# An antibody Fv against a thioredoxin-like fold protein

The surface covered by this antibody Fv consisted mostly of loops, flanked by aromatic side chains on helices. It belonged to a thioredoxin-like fold domain-containing protein from Betaproteobacteria, and it offered hydrophobic patches, charged groups and exposed backbone.

Target sequence: MTLSAAQGLPAAENLAQDARRMRAEALPMVVLYSQAGCTWCEEARRYLVPMSSAAETRDHALYRQVDIDSDAAIVDFEGTRTTHREFARVRKVRLTPTVVVYGPDGARIGEAIVGMRLPDFYGQYLSNAVDAARTTLNSRTR

Starting Fv: VH: EVQLQESGTELVKPGASVKISCKASGYSLKNYIFHWVKQRPEQGLEWIGYIILLFDNTKYNEKFKVKATLTADQSSSTAYMQLNSLTSEDSAVYFCKREKISNIALEYWGQGTTLTVSS VL: DIELTQSPSSLSASLGGKVTITCKASQDILNMLGWYQHKPGKGPRLLIHYGKFLNPGIPSRFRGSGSGRDYSFSISNLEGGDIATYYCLQLHFPETFGGGTKLEIK

Computed backbone of the complex, before any changes:
């Protein structure tokens, strides 16, 4: 039984507020772009949910989900009110799952992870992306 | 722009070995999957295997696991395939393909290396 | 190994027409399938990835569809430049190609 493991990632709600914490703590944000009926998005969450909750990794990044087929409200990194659908459209994310790592200014750190090409190595690739982003943010000084 | 430069035409004798190269200009090999594909006239395409330096992982189609050895050299940005104990059945065009690990849409193919095994 | 049965093995069609090629997998491949165009003297060209997504730079007259074991690929408004051999490729280990479809335009 894995009730805590069955919880999804927190939905993105207020990225401008999240950015204030990211800046204060030098944290990147990991965004999973998902949608309903996406089998490979479920596979991506099998890696991302434990990363977001495990003691070893949970404090290394903020984890958020954006549903590209949802009109749920969100405040973007610039403070603009919009929807999940429009936020994804502006950022040109059409394929799910897509994982993007952001800095506090809302700029992408590293390359987007589009699709799931190598399921057996996906977790390691995600961990490497978070580690690289943390290194980048720490080198920029506070 | 990304370019994959393969070996040119190779003419070899039966029983010999050959090492075919695939050079990826200007980029680290670690973020890529390098595949090799065989094409014989009128027989279509066969996947040989891949190598991934980032994960120290090499996989082979069972049909080719004795025939082919895949390696790569990060310092020269070059992937290699060695073919052993050559026979006329190994005469073919061999393609390398570079696929980006992080993005399923991003791949590039070499122009092909023509290998002729003649007695 | 996952077998891909590609049909037909050859086609002849007219300029401006439409053709459809099918690819049936021996098991569910979860849309891990690409469609390729191959012309002599050149490397293969990825047209459609993950069963239905048009690769950047590829015209929308190329289309892919399907799920599970059954996949289709079509070309509308055929042009002379579409003369080629077309392949499906499934991406599970070991990767396997369909037998190919040779397209001629009369």
């Amino acid at each position: 039984m894995t009730l805590s493991a069955a919880q999804g990632l927190p939905a993105a709600e207020n990225l401008a507020q999240d950015a204030r914490r990211m800046r204060a703590e030098a944290l990147p944000m990991v965004v999973l772009y998902s949608q309903a009926g996406c089998t490979w998005c479920e596979e991506a969450r099998r890696y991302l949910v434990p990363m977001s909750s495990a003691a070893e990794t949970r404090d290394h990044a903020l984890y958020r989900q954006v549903d590209i087929d949802s009109d749920a409200a969100i405040v973007d990194f610039e403070g603009t009110r919009t929807t999940h659908r429009e936020f994804a459209r502006v950022r040109k994310v059409r394929l799910t799952p897509t994982v993007v790592v952001y800095g506090p200014d809302g700029a992408r750190i590293g390359e987007a992870i589009v699709g799931m090409r190598l399921p057996d190595f996906y977790g390691q690739y995600l961990s490497n992306a978070v580690d690289a982003a943390r290194t980048t943010l720490n080198s920029r000084t506070r | 722009e990304v370019q994959l430069q393969e070996s040119g035409t190779e003419l070899v004798k039966p029983g010999a070995s050959v090492k075919i190269s695939c050079k990826a200009s200007g980029y680290s090999l670690k973020n890529y999957i390098f595949h090799w594909v065989k094409q014989r006239p009128e027989q279509g395409l066969e996947w040989i295997g891949y190598i991934i330096l980032l994960f120290d992982n090499t996989k082979y189609n069972e049909k080719f696991k004795v025939k082919a050895t895949l390696t790569a050299d990060q310092s020269s940005s070059t992937a290699y395939m060695q073919l052993n104990s050559l026979t006329s059945e190994d005469s073919a065009v061999y393609f390398c393909k570079r696929e980006k690990i992080s993005n399923i849409a991003l791949e590039y193919w070499g122009q092909g290396t023509t290998l002729t095994v003649s007695s | 190994d996952i077998e891909l049965t590609q049909s037909p093995s050859s086609l002849s069609a007219s300029l401006g027409g439409k053709v459809t090629i099918t690819c049936k997998a021996s098991q569910d491949i979860l849309n891990m399938l690409g469609w390729y165009q191959h012309k002599p003297g050149k490397g293969p060209r990825l047209l459609i990835h993950y069963g239905k997504f048009l690769n950047p730079g590829i015209p929308s007259r190329f289309r892919g569809s399907g799920s599970g074991r059954d996949y289709s690929f079509s070309i509308s408004n055929l042009e002379g430049g579409d003369i080629a051999t077309y392949y499906c490729l499934q991406l599970h280990f070991p990767e396997t190609f369909g037998g190919g479809t040779k397209l001629e335009i009369k």

Numbering is sequential along each chain, and residues without a heavy-chain or light-chain label belong to the target. All structures were computer models, and all effects on binding were predicted from them rather than measured.

At the start, CDR-H1 and CDR-H2 covered Leu118, Phe121, Gln124 and Tyr125. CDR-H3 paired with the Val114 backbone and formed salt bridges to Glu111 and Arg117. The light chain reached Trp40, Arg94, Leu95, Met116 and Arg117. Each mutant was made from the running best, initially this Fv, and compared with it.

## Heavy-chain Ser102Pro and light-chain Tyr50Leu

This pair of substitutions was predicted to be severely damaging and was discarded. The serine had hydrogen-bonded to Glu111 and, backbone to backbone, to Val114. Proline, lacking both hydroxyl and amide hydrogen, only rested against Ile113 and Tyr125. The leucine touched Leu95 but could not replace the tyrosine's hydrogen bond to the Met116 backbone. Lost bonds at either site may have been responsible.

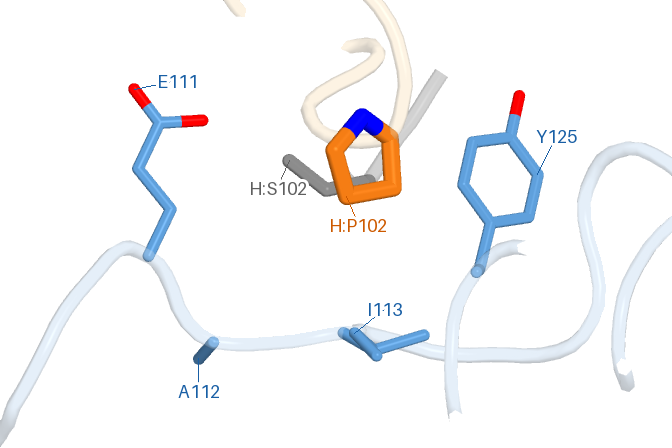
Heavy-chain Ser102Pro near Glu111, Ile113 and Tyr125, with the old side chain gray, the new one orange and target residues blue. Here and below, any dashes link polar atoms that lie close in one sampled model; the description keeps to bonds found in a majority of the models.

## Heavy-chain Glu99Leu and Asn103Tyr

Severe damage was predicted for these two CDR-H3 substitutions, and neither was kept. The glutamate had formed a salt bridge with Arg117, while the asparagine lay against Val114. The mutant could not be placed reliably on the target, so lost charge pairing and added bulk remained only possible causes.

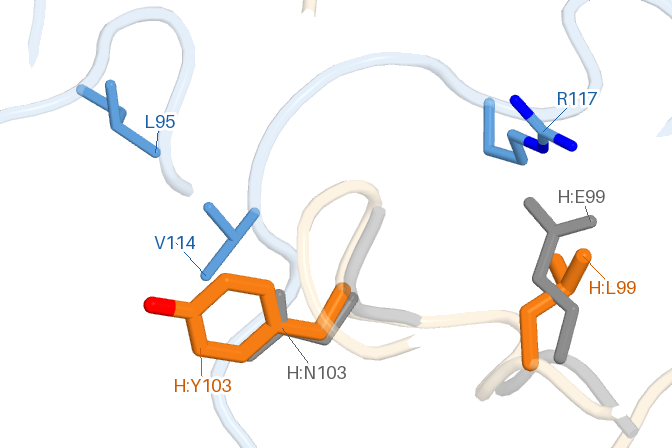
Heavy-chain Glu99Leu and Asn103Tyr with Leu95, Val114 and Arg117.

## Light-chain Glu95Tyr

Tyrosine at this CDR-L3 position was predicted to be tolerated, leaving the running best unchanged. The glutamate's salt bridge to Arg117 disappeared, and the ring found no stable partner. Heavy-chain Lys100 and Asn103 gained backbone hydrogen bonds to Arg117, which may have compensated.

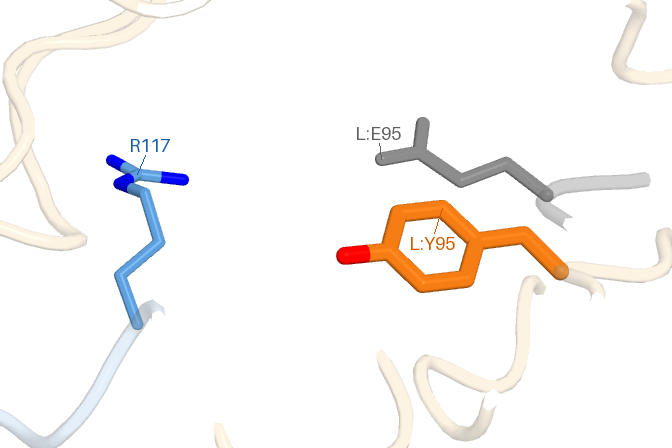
Light-chain Glu95Tyr beside Arg117.

## Heavy-chain Ile101Thr and light-chain Tyr50Arg

The double mutant was predicted to be strongly damaging and was dropped. Both contacts survived: threonine still met Tyr125, and arginine bonded to the Met116 backbone. However, heavy-chain Lys97 now lay near the like-charged Arg117. Repulsion or reduced hydrophobic surface could have contributed, although the contacts did not clearly explain so large an effect.

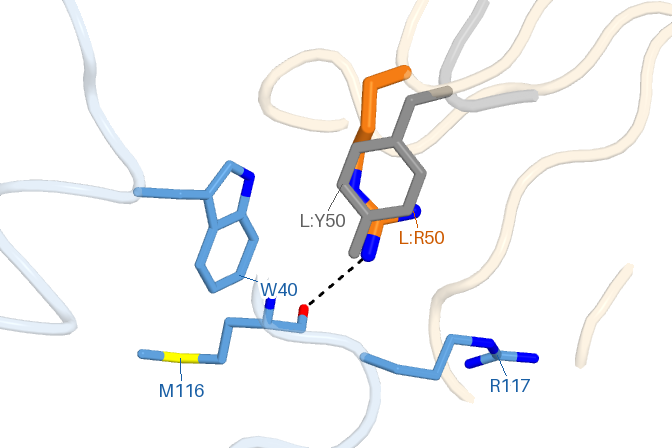
Light-chain Tyr50Arg with Trp40, Met116 and Arg117.

## Heavy-chain Lys100Leu and light-chain His49Phe

Predicted to be tolerated but no better, these substitutions were not retained. Leucine gave up the lysine's salt bridge to Glu111, and light-chain Tyr50 lost its bond to Met116. In the framework, phenylalanine packed against Leu95, which histidine had only grazed, perhaps offsetting the polar losses.

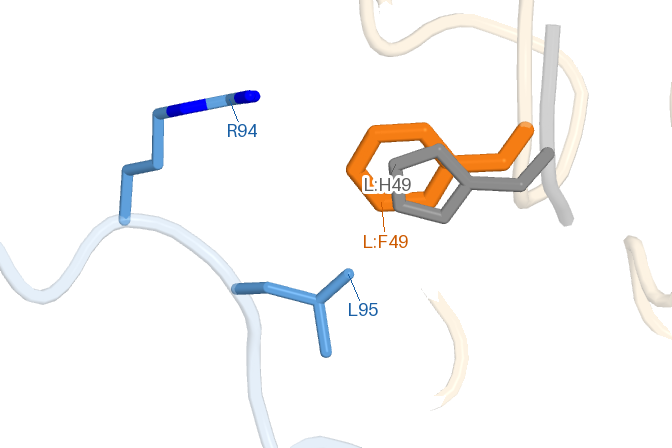
Light-chain His49Phe near Arg94 and Leu95.

## Light-chain Leu30Phe

An aromatic ring at this CDR-L1 site was predicted to be neutral and was not adopted. Like leucine, phenylalanine lay against Trp40 and made a backbone hydrogen bond to it. Light-chain Tyr50 also reached Trp40, without evident benefit.

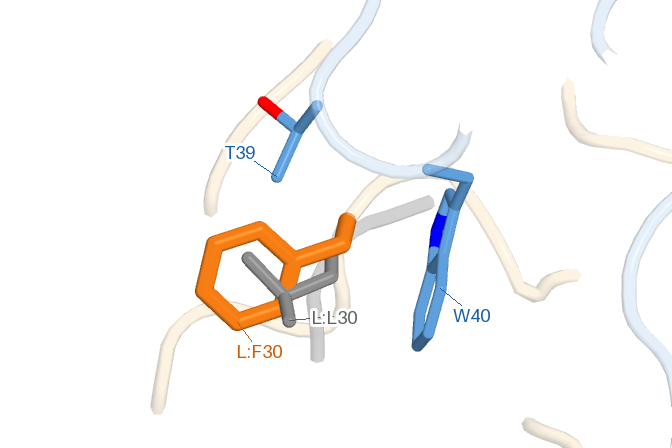
Light-chain Leu30Phe beside Thr39 and Trp40.

## Heavy-chain Ile33Asp and light-chain Glu95Gln

Together these were predicted to be tolerated, and the starting Fv remained the running best. Aspartate only skimmed Arg117 and Leu118, whereas isoleucine had packed against the latter, and glutamine lost the salt bridge to Arg117. Neighbors possibly filled in: heavy-chain Phe55 and Ile101 reached Leu118, and heavy-chain Lys100 made a backbone hydrogen bond to Arg117.

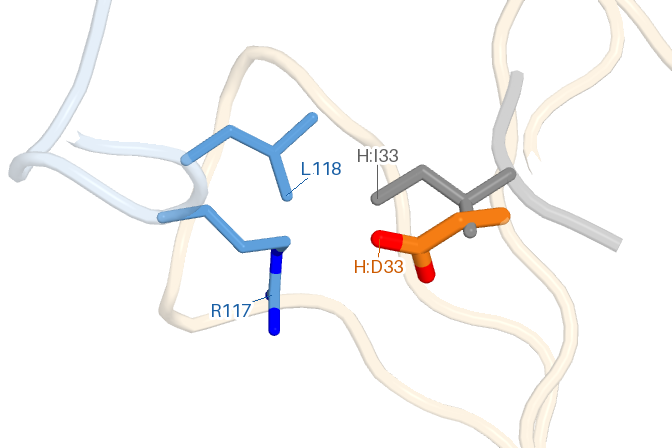
Heavy-chain Ile33Asp with Arg117 and Leu118.

## Heavy-chain Asn31Ile and light-chain Tyr50Gly

This combination was predicted to be highly damaging and was set aside. The asparagine had scarcely reached Tyr125, whereas the tyrosine had bonded to the Met116 backbone. No dependable binding geometry emerged for the mutant. Replacing a ring with glycine can leave a cavity and loosen a loop, but the two effects were not separated.

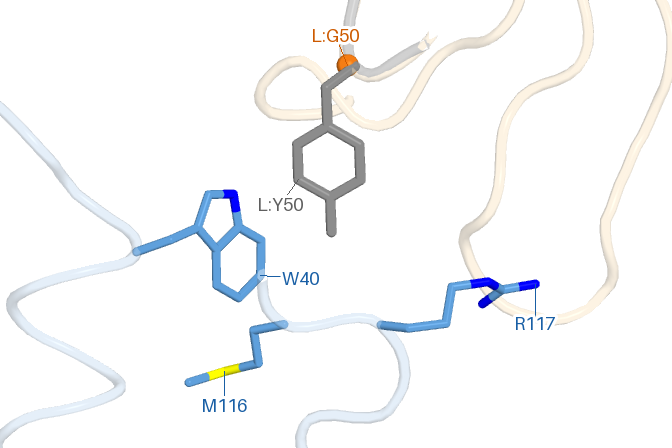
Light-chain Tyr50Gly, superimposed on the earlier design's pose, with Trp40, Met116 and Arg117.

## Heavy-chain Ile101Arg and light-chain Glu95Asp

The prediction for this pair was severe damage, so the running best stood. The isoleucine had contacted Tyr125 and the glutamate Arg117, but the mutant's placement was uncertain. Since earlier mutants had tolerated losing that glutamate, a long, charged arginine at a hydrophobic contact was the likelier cause.

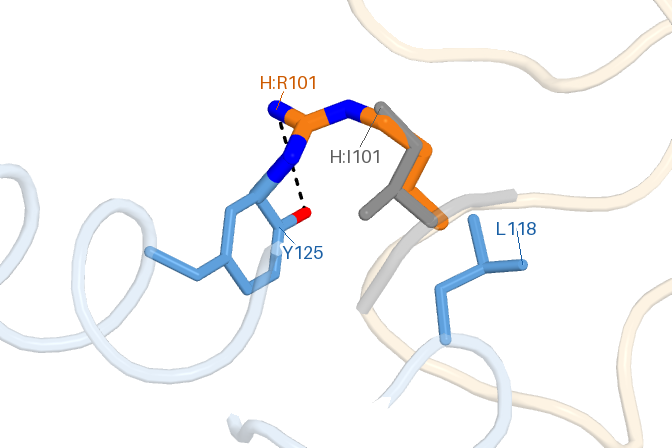
Heavy-chain Ile101Arg near Leu118 and Tyr125.

## Light-chain Leu30Lys

Lysine in place of leucine was predicted to be advantageous, and this mutant became the running best. It preserved the packing and backbone hydrogen bond at Trp40 and added contact with Thr39. Lysine's methylene groups can lie along a ring while its charge stays solvated, which may have suited this site.

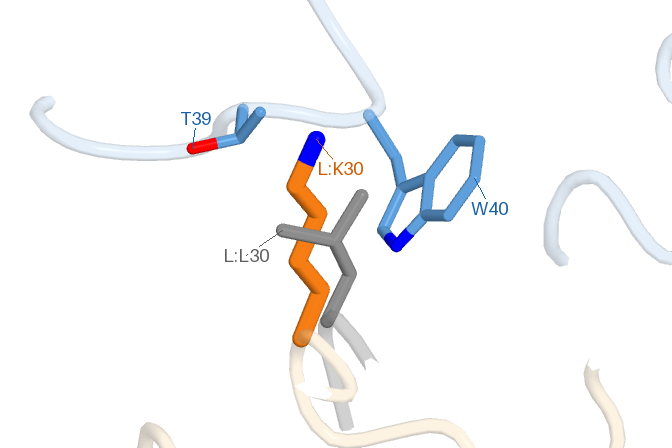
Light-chain Leu30Lys beside Thr39 and Trp40.

## Heavy-chain Ile33Ala

Trimming this side chain was predicted to be tolerated, without displacing the running best. Alanine lost the contact with Leu118, as did heavy-chain Ile52, and heavy-chain Ser102 switched its hydrogen bond from Glu111 to Tyr125. As the earlier aspartate had suggested, the isoleucine appeared dispensable.

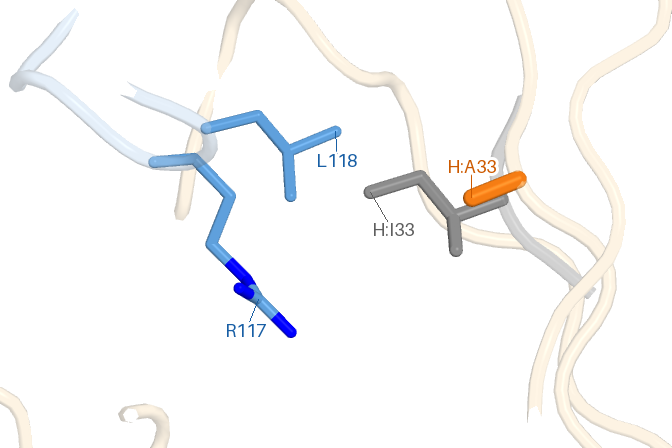
Heavy-chain Ile33Ala with Arg117 and Leu118.

## Heavy-chain Phe55Leu and Ser102Gly

Shrinking both residues was predicted to be severely damaging, and the mutant was discarded. Leucine held Phe121 and Gln124 but not Tyr125. Glycine kept the backbone bond to Val114 while losing Glu111 and Tyr125. Heavy-chain Leu54 also left Tyr125, so the uncovering of that ring offered a plausible explanation.

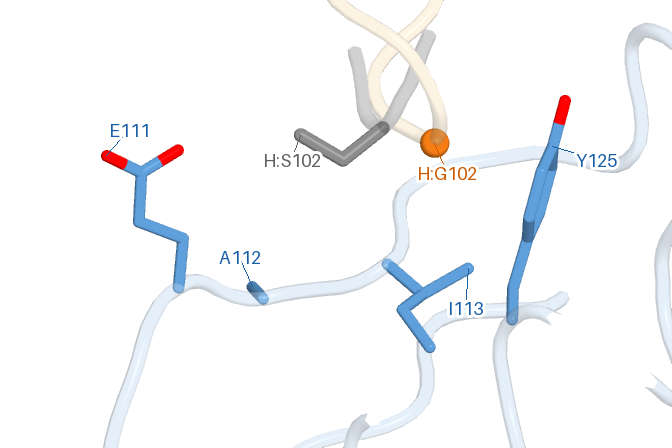
Heavy-chain Ser102Gly near Glu111, Ile113 and Tyr125.

## Heavy-chain Phe55Tyr and light-chain Leu91Val

These substitutions were predicted to be damaging and were not kept. Valine still touched Arg117, as leucine had. Tyrosine retained Phe121 and Gln124 but lost Tyr125, and heavy-chain Ser102 no longer bonded to Glu111. The added hydroxyl may have shifted the ring, though the shorter valine could also have mattered.

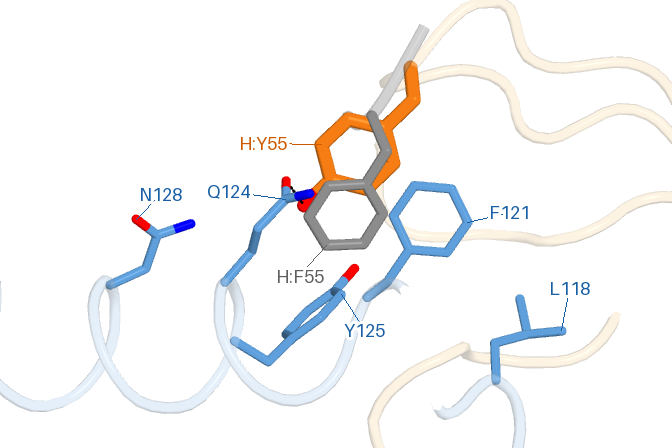
Heavy-chain Phe55Tyr among Leu118, Phe121, Gln124 and Tyr125.

## Heavy-chain Phe55Asn and light-chain Lys30His

Damage was predicted for this mutant, which went no further. The small, polar asparagine merely brushed Phe121, where phenylalanine had spanned Phe121, Gln124 and Tyr125. Histidine maintained the Trp40 interactions but missed Thr39. Reduced packing in either chain could have accounted for the result.

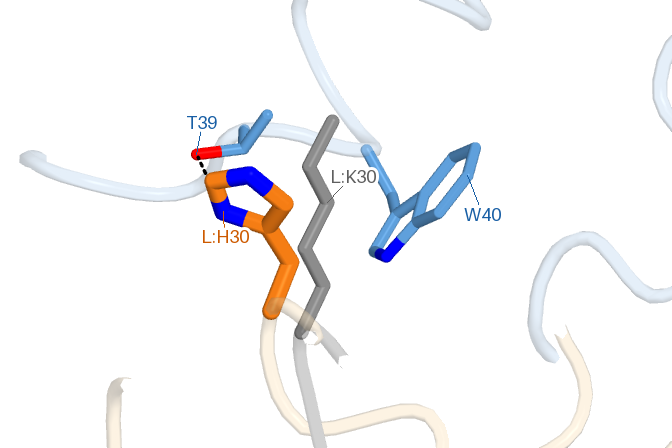
Light-chain Lys30His beside Thr39 and Trp40.

## Light-chain Lys30Ser and Phe53Met

The two changes were predicted to be damaging, leaving the running best in place. Serine kept the lysine's contacts with Trp40 but not Thr39. Methionine made only glancing contact with Arg94 and Leu95, against which phenylalanine had rested, so a flexible chain may have been a poor replacement for a flat ring.

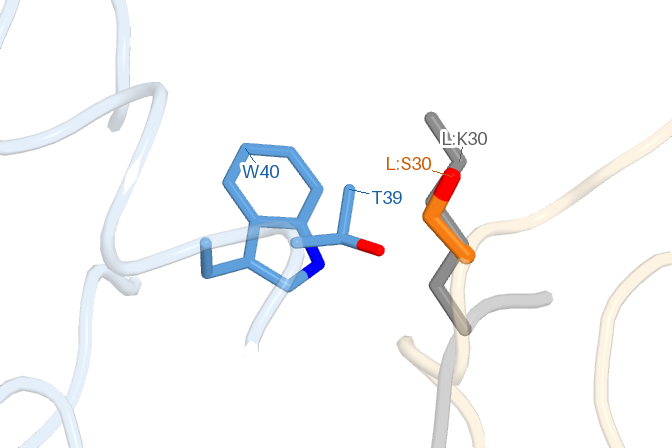
Light-chain Lys30Ser with Thr39 and Trp40.

## Heavy-chain Ile104Pro and light-chain Asn31Asp

This pair was predicted to be advantageous, and both substitutions entered the running best. The contacts did not explain why. Isoleucine had packed against Arg117, proline only grazed Val114 and Arg117, and neither asparagine nor aspartate engaged the target steadily. Proline might have stiffened CDR-H3, or aspartate improved the charge balance, but neither was tested alone.

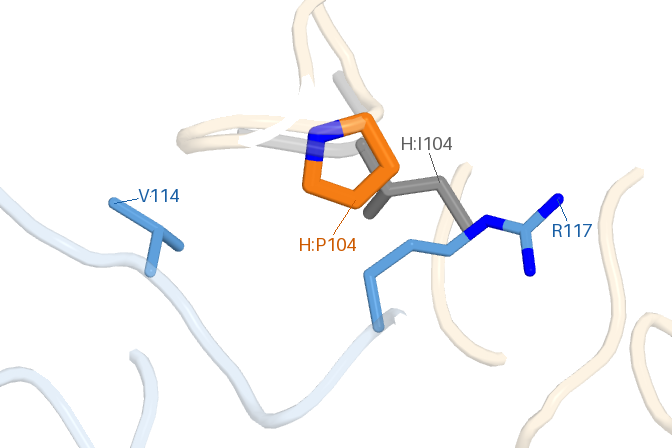
Heavy-chain Ile104Pro near Val114 and Arg117.

## Heavy-chain His35Lys and light-chain Tyr50Leu

Predicted to be severely damaging, this mutant was rejected. In the running best, the histidine lightly touched Arg117, and the tyrosine now lay against Leu95 and Gly115. The new complex could not be modelled with confidence. Lysine may have repelled Arg117, or leucine may have filled the ring's space poorly.

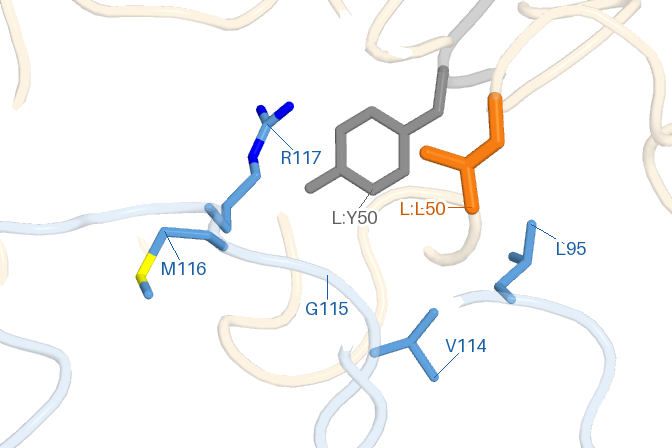
Light-chain Tyr50Leu with Leu95, Gly115, Met116 and Arg117.

## The final design and what the target wanted

The best design overall carried heavy-chain Ile104Pro with light-chain Leu30Lys and Asn31Asp. It was predicted to be far better than the starting Fv, and its interface was modelled confidently. The lysine's Thr39 contact did not persist, leaving its role in the gain uncertain.

Final Fv: VH: EVQLQESGTELVKPGASVKISCKASGYSLKNYIFHWVKQRPEQGLEWIGYIILLFDNTKYNEKFKVKATLTADQSSSTAYMQLNSLTSEDSAVYFCKREKISNPALEYWGQGTTLTVSS VL: DIELTQSPSSLSASLGGKVTITCKASQDIKDMLGWYQHKPGKGPRLLIHYGKFLNPGIPSRFRGSGSGRDYSFSISNLEGGDIATYYCLQLHFPETFGGGTKLEIK

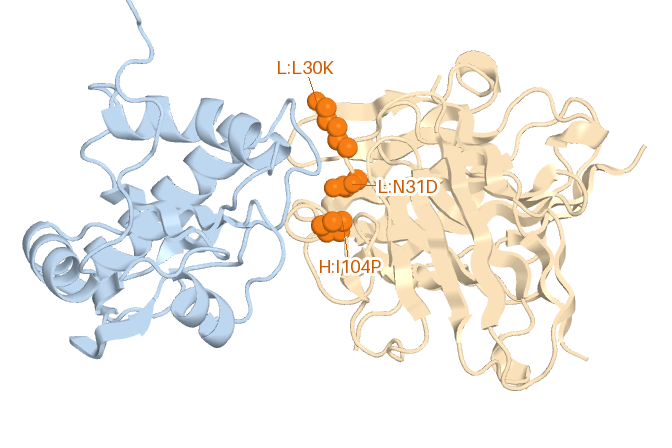
The final complex, with the target pale blue, the Fv pale orange and side chains differing from the start as orange spheres.

The predictions favored hydrophobic cover over Leu118, Phe121 and Tyr125, supplied by heavy-chain Leu54, Phe55 and Ile101. They also favored keeping heavy-chain Ser102 to hydrogen-bond with Glu111 and the Val114 backbone, and acidic heavy-chain Glu99 opposite Arg117. Aromatic light-chain Tyr50 and Phe53 suited the surface around Leu95, light-chain Lys30 was preferred beside Trp40, and heavy-chain Pro104 with light-chain Asp31 helped as a pair. Heavy-chain Ile33 and Lys100 and light-chain Glu95 appeared replaceable.

The predictions argued against uncovering Tyr125, replacing light-chain Tyr50 or adding positive charge near Arg117. Every damaging mutant carried two substitutions, however, so these warnings applied more firmly to the combinations than to any single residue.